Our target was a STAS domain-containing protein from Betaproteobacteria, possibly a single domain of it: MEINQDKWSFSGDYTFNEIPIHIEQLNQTSIDNPIILDFTKLKNIDTSLLSFIFEIKRKANLSNQSVKLSKIPKNLINLASLYGVEKYLK

Our starting binder was a nanobody: QVQLVESGGGLVQAGGSLRLSCAASGFTFSVWRMEWYRQAPGKEREGVAWILAFGHGTRYADSVKGRFTISRDNAKNTVYLQMNSLKPEDTAVYYCNVRVLDSGIENVNYWGQGTQVTVSA

Folding the sequences together gives this model.
């Protein structure tokens, strides 16, 4: 993902094959301000994106920072609803 | 209510194996990271192994790498710890843990009651 200050842009595929790279990037990233996750350029996703969003929210919560999601694709919403966790995308 | 129930502990000789199970209920199991911790007598609780949501990544404490394997079965709401090549220093109470978001404000930790593992020389 590309980080421009408070905007975190998600481009391309976010599936189980990519998750270790994204987790490592998150581990090295400080959240010192409110952030916006932008999904405009997403392509293929699976449940790995849900788990990654939750890891971001956990890290932000530890620093008392809010996380806002922008341009959430319908398939991500449907996936979250299937697992009963749509409320955590707000 | 979130509940975690560990099982599978016992007495085993050094070099032996055990498989611990943690049955989870009261939350959407598959979307949360699950963790194993242990606490030896007179010591602080320490992290042993972690498995990401949906089972796509694992991490281990250096002391157990290559010997322990964490896995999960999301259909059974169960996380496992396969412990091979056990040593007396692995003797501890083993705890299952989950951290969930609470209304988007805080991480809330839930712990099981633990299962005793005793490794004899």
């Amino acid at each position: 993902m590309e980080i421009n200050q408070d905007k975190w842009s998600f481009s391309g595929d976010y599936t189980f094959n990519e998750i270790p790279i994204h987790i490592e990037q998150l581990n090295q990233t400080s959240i010192d301000n409110p952030i916006i996750l932008d999904f405009t350029k997403l392509k293929n996703i699976d449940t790995s994106l849900l788990s990654f969003i939750f890891e971001i929210k956990r890290k932000a919560n530890l620093s008392n920072q809010s996380v806002k999601l922008s341009k959430i694709p319908k398939n991500l919403i449907n996936l979250a609803s299937l697992y009963g966790v749509e409320k955590y995308l707000k | 209510q979130v509940q975690l129930v560990e099982s599978g502990g016992g007495l085993v000789q050094a070099g032996g194996s055990l498989r611990l199970s943690c049955a989870a209920s009261g939350f959407t199991f598959s979307v949360w990271r699950m963790e194993w911790y242990r606490q030896a007598p007179g010591k602080e609780r320490e992290g042993v192994a972690w498995i990401l949501a949906f089972g796509h990544g694992t991490r281990y404490a250096d002391s157990v790498k290559g010997r322990f394997t964490i896995s999960r079965d999301n259909a059974k709401n169960t996380v496992y710890l396969q412990m091979n090549s056990l040593k007396p220093e692995d003797t501890a109470v083993y705890y299952c843990n989950v951290r969930v978001l609470d209304s988007g404000i805080e991480n809330v930790n839930y712990w099981g009651q633990g299962t005793q593992v005793t490794v004899s020389a």

The site was a mostly helical surface of the target, and the starting nanobody had no reliable pose on it. All structures and outcomes here came from prediction, and real binding may differ. Numbering runs sequentially along each chain, with no antibody scheme. Changes were always in the binder, and each variant was built on and compared with the best design so far, the reference.

We began with A to E at position 53 and F to I at 54, in CDR2, plus E to Q at 106 in CDR3. With no settled pose, the old residues had no known partners. Owing to these changes, the predicted complex weakened. The pose stayed uncertain, so contacts could not explain why.

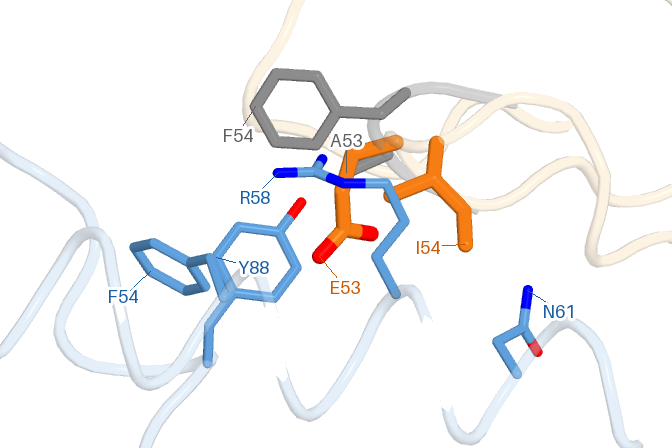
F to I at 54 and A to E at 53 near target F54, R58, N61 and Y88, with the old binder overlaid on the new pose, old side chains gray, new ones orange and target residues blue. Dashes in these pictures mark polar contacts in a single prediction; the description keeps to bonds found in a majority of the models.

Next came V to E at position 31 in CDR1, where the valine had no established contacts. This variant was predicted to bind less tightly than the reference. The added acid brought no dependable pose.

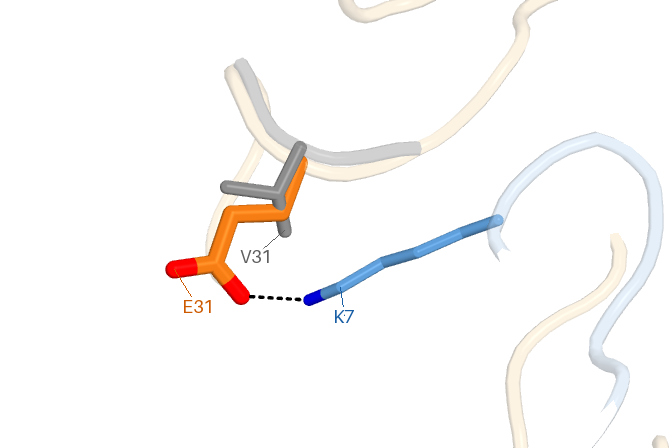
V to E at 31 near target K7, with the old binder overlaid on the new pose.

Then we had F to G at position 54, I to F at 105 and E to K at 106, again with no known contacts. The predicted consequence was weakened binding. Removing one ring, adding another and reversing a charge left the placement unresolved.

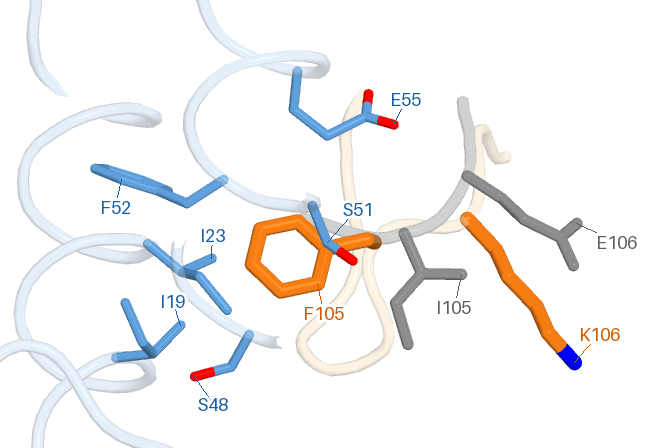
I to F at 105 and E to K at 106 near target I19, I23, F52 and E55, with the old binder overlaid.

A to I at position 53 was paired with N to L at 107 in CDR3, neither site having a defined partner. Against the reference, the prediction was worse. Both side chains became more hydrophobic, but no clear interface formed.

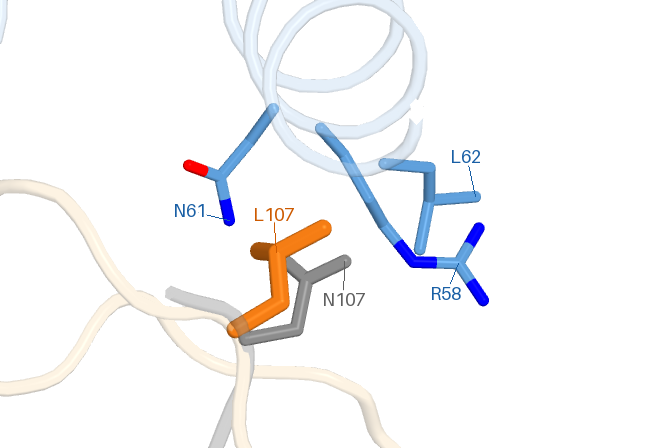
N to L at 107 near target R58, N61 and L62.

Another variant combined L to K at position 52, L to M at 101 and G to S at 104, all without assignable contacts. With these changes, the modelled complex weakened. It too lacked a trustworthy pose, leaving the cause open.

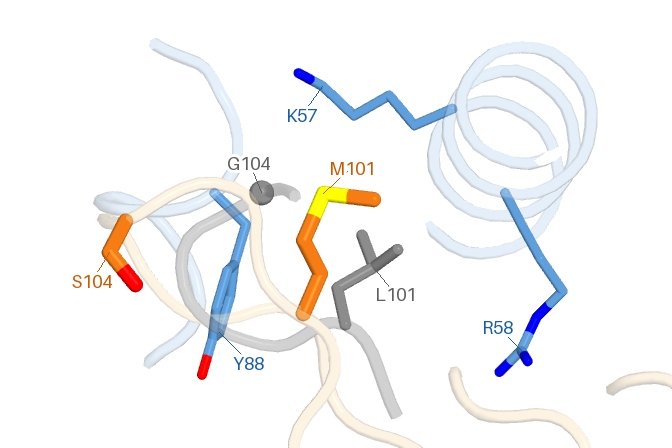
L to M at 101 and G to S at 104 near target K57, R58 and Y88.

F to G at position 54 and N to L at 107 then appeared together, their original partners still unknown. This variant was expected to bind less tightly than the reference. No firm pose emerged to separate their effects.

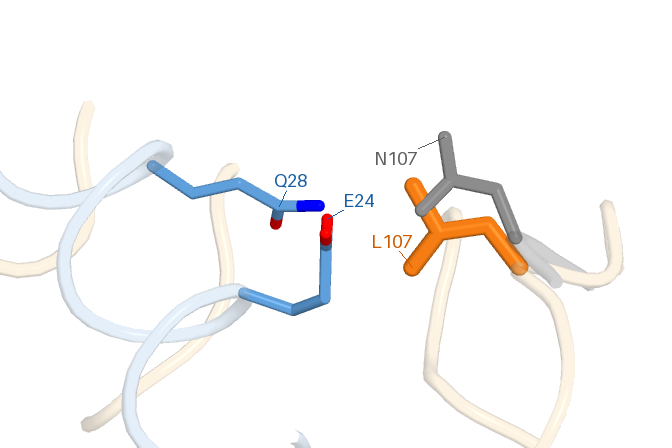
N to L at 107 near target E24 and Q28, with the old binder overlaid.

Next were A to I at position 53, G to N at 104 and E to K at 106, likewise without known contacts. The computed consequence was roughly preserved binding. The pose remained undetermined, and the reference stayed.

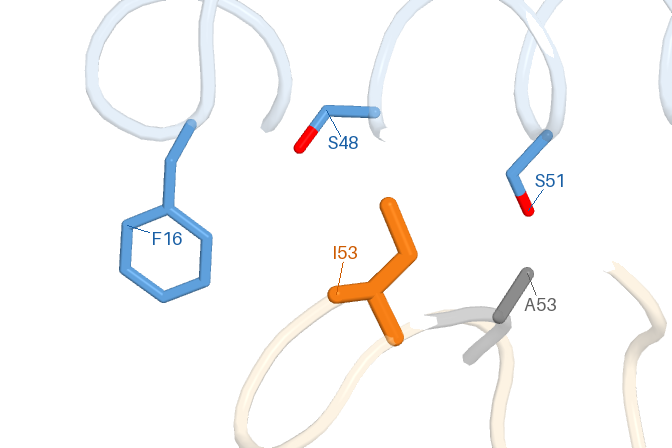
A to I at 53 near target F16, S48 and S51.

V to R at position 31 came with R to Y at 99 in CDR3, neither old residue having an identifiable partner. Relative to the reference, the prediction was worse. Moving a positive charge between loops yielded no interface we could interpret.

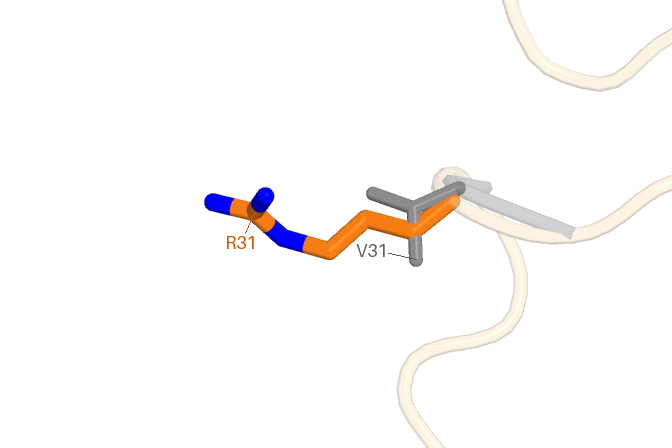
V to R at 31, with the old binder overlaid and no target residue close enough to draw.

Then came L to I at position 52 in CDR2, where the leucine had no defined contacts. Owing to this change, the predicted complex strengthened, and it became the reference. There was now a credible pose, with I52 resting against target S51 and E55. Isoleucine is the same size as leucine but branches nearer the backbone, so shape probably mattered, perhaps by steadying the loop.

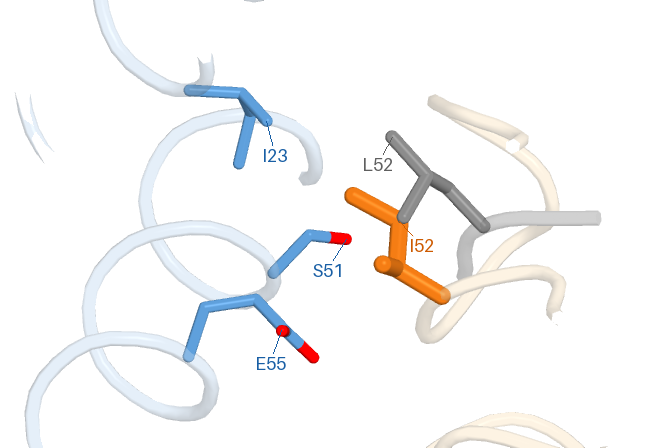
L to I at 52 near target I23, S51 and E55.

Next was F to W at position 54. The binder's phenylalanine lay against target T47, L50 and Y83. This variant was predicted to bind far less tightly than the reference. The pose became unreliable again, plausibly because the larger ring did not fit there.

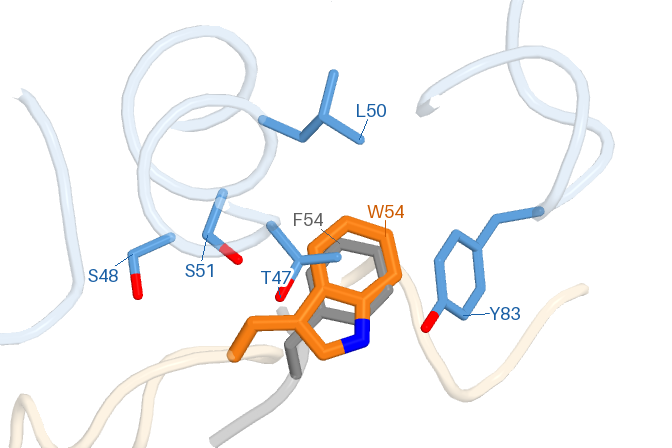
F to W at 54 near target T47, S48, L50, S51 and Y83.

A to I at position 53 was then combined with R to V at 99. A53 touched target S51 and made a backbone hydrogen bond to it. R99 made one to target R58, but also pressed like charges together. The predicted consequence was greatly strengthened binding, and both changes were kept.

I53 reached target F16, I19 and S48, while V99 still touched R58. Binder T28 gained a hydrogen bond to the backbone of target Y83, and binder V31 took over the bond to S51, though some packing elsewhere was lost. Filling a hydrophobic patch and relieving repulsion could both have helped. Neither was tested alone, and I53 had brought no gain in earlier combinations.

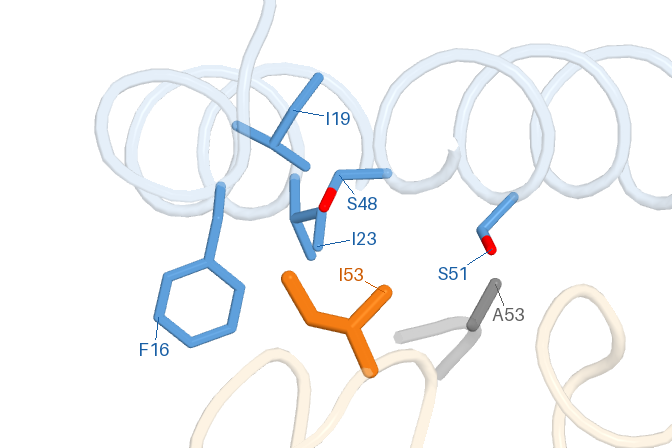
A to I at 53 near target F16, I19, I23, S48 and S51, with the old binder overlaid.

We moved to V to R at position 100, where the CDR3 valine had no lasting target contact. Against the reference, the prediction was far worse. The binder no longer had a dependable pose. Contacts did not explain this, though an uncompensated positive charge may have been unwelcome near target K57 and R58.

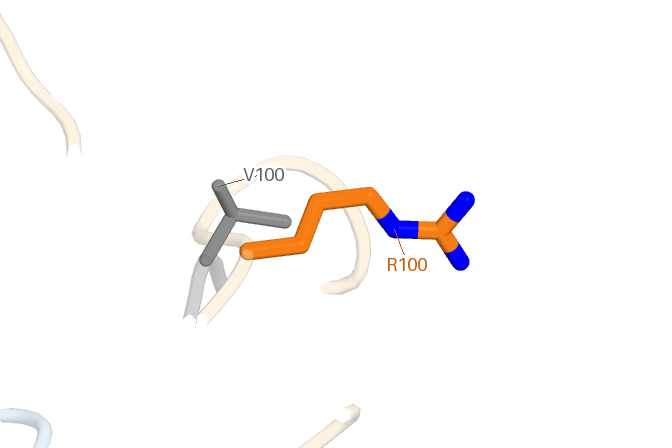
V to R at 100, with no target residue close enough to draw.

D to Y at position 102 came with I to M at 105. In CDR3, D102 only grazed target Y88, and I105 only grazed target N61. Owing to this pair, the modelled complex weakened sharply. Y102 still hardly reached Y88, while M105 made a backbone hydrogen bond to N61 and touched target S66. Binder N107 lost its hydrogen bond to the backbone of target R58. That loss, or removing an acid near a basic surface, may have outweighed the new contacts.

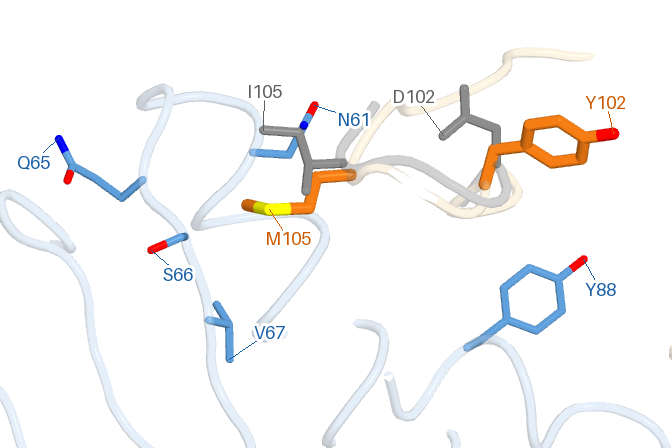
I to M at 105 and D to Y at 102 near target N61, Q65, S66, V67 and Y88.

Then we had F to S at position 54, G to N at 104 and I to M at 105. Binder F54 now leaned on target F16, G104 had no stable partner, and I105 brushed N61. This variant was predicted to bind more tightly than the reference, and replaced it.

S54 scarcely touched F16, and N104 found no partner. M105 again bonded to N61, but now lay against target Y88 and K90. Binder T28 gained target V85, while binder V31 lost its bond to S51. The flexible methionine's packing was a plausible contributor, though it was not isolated. Its presence here also cast suspicion on Y102 in the previous variant.

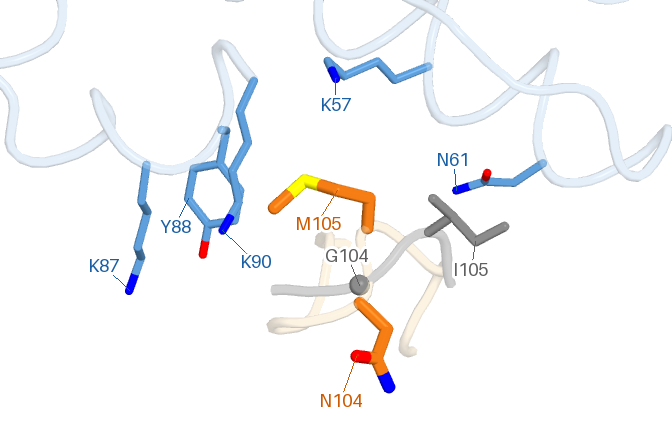
I to M at 105 and G to N at 104 near target K57, N61, K87, Y88 and K90.

Next were V to K at position 99 and N to P at 107. V99 touched target R58, while N107 packed against R58 and N61 and hydrogen-bonded to both. The expected consequence was greatly weakened binding. K99 made a backbone hydrogen bond to R58 but put a positive charge back beside it. P107, which cannot donate hydrogen bonds, kept only packing on N61. Either change could explain the drop.

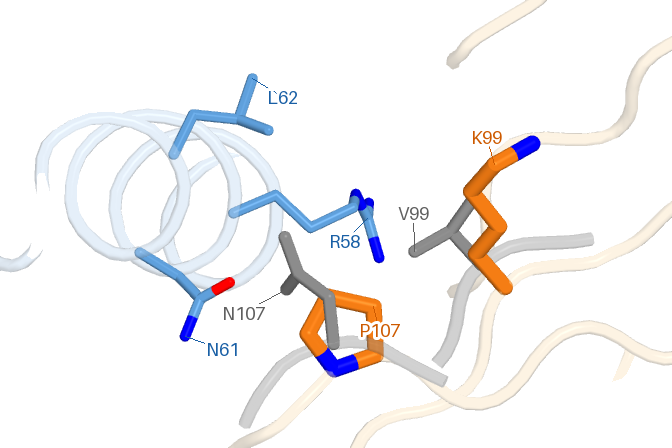
N to P at 107 and V to K at 99 near target R58, N61 and L62.

S to P at position 30 came with I to N at 53 and V to L at 99. S30 skimmed target S51 and Y83, I53 sat against F16, I19, I23 and S48, and V99 met R58. Relative to the reference, the prediction was far worse. P30 touched Y83 and L99 still met R58, but N53 traded its packing for a hydrogen bond to S48. Binder V31, I52 and H56 also lost packing contacts. A polar group in the hydrophobic patch was the likeliest cause, though not separately tested.

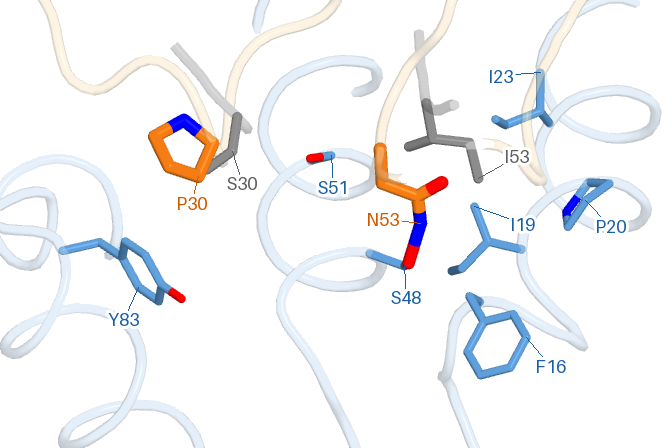
I to N at 53 and S to P at 30 near target F16, I19, P20, I23, S48, S51 and Y83.

V to D at position 99 was paired with V to R at 100. V99 rested on target R58, and V100 had no persistent contact. Owing to these changes, the predicted complex strengthened, and both were kept. D99 formed a salt bridge with R58, and R100 hydrogen-bonded to target Y88. Binder S30 and V31 gained backbone bonds to S51, while binder L101 lost one to Y88. Since R100 alone had fared so poorly, the neighbouring acid probably made it acceptable by balancing its charge.

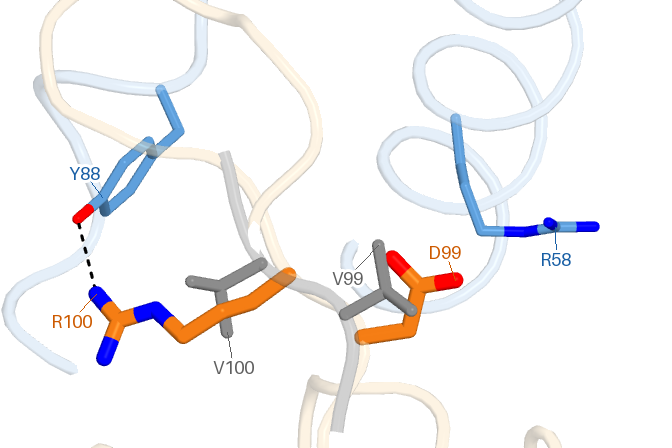
V to D at 99 and V to R at 100 near target R58 and Y88.

That variant was the best overall, with a confidently modelled interface and far better predicted binding than the start. It carried I52, I53, S54, D99, R100, N104 and M105: QVQLVESGGGLVQAGGSLRLSCAASGFTFSVWRMEWYRQAPGKEREGVAWIIISGHGTRYADSVKGRFTISRDNAKNTVYLQMNSLKPEDTAVYYCNVDRLDSNMENVNYWGQGTQVTVSA

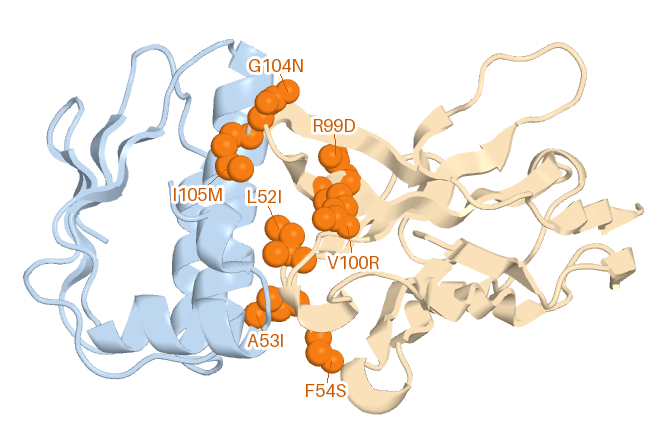
The final complex, with the target pale blue, the binder pale orange and side chains that differ from the start as orange spheres.

So what did this target want? In CDR2, the predictions favored branched hydrophobic residues: I52 against target I23 and E55, and I53 in the patch formed by F16, I19 and I23. In CDR3, they favored an acid at 99 facing target R58, with R100 bonding to Y88, a flexible hydrophobic residue at 105 over Y88 and K90, and asparagine at 107 bonding to R58 and N61.

Unchanged residues carried the rest of the modelled interface. Binder T28 bonded to target Y83, while binder V31, W32 and L101 packed across target L50, F54 and Y88. Binder R33 and R59 formed salt bridges with target E55 and E24, respectively.

The predictions argued against tryptophan at binder position 54, and against arginine at 100 without the neighbouring acid. More tentatively, since these came in combinations, they disfavored a polar residue at 53, a positive charge at 99, tyrosine at 102 and replacing the asparagine at 107.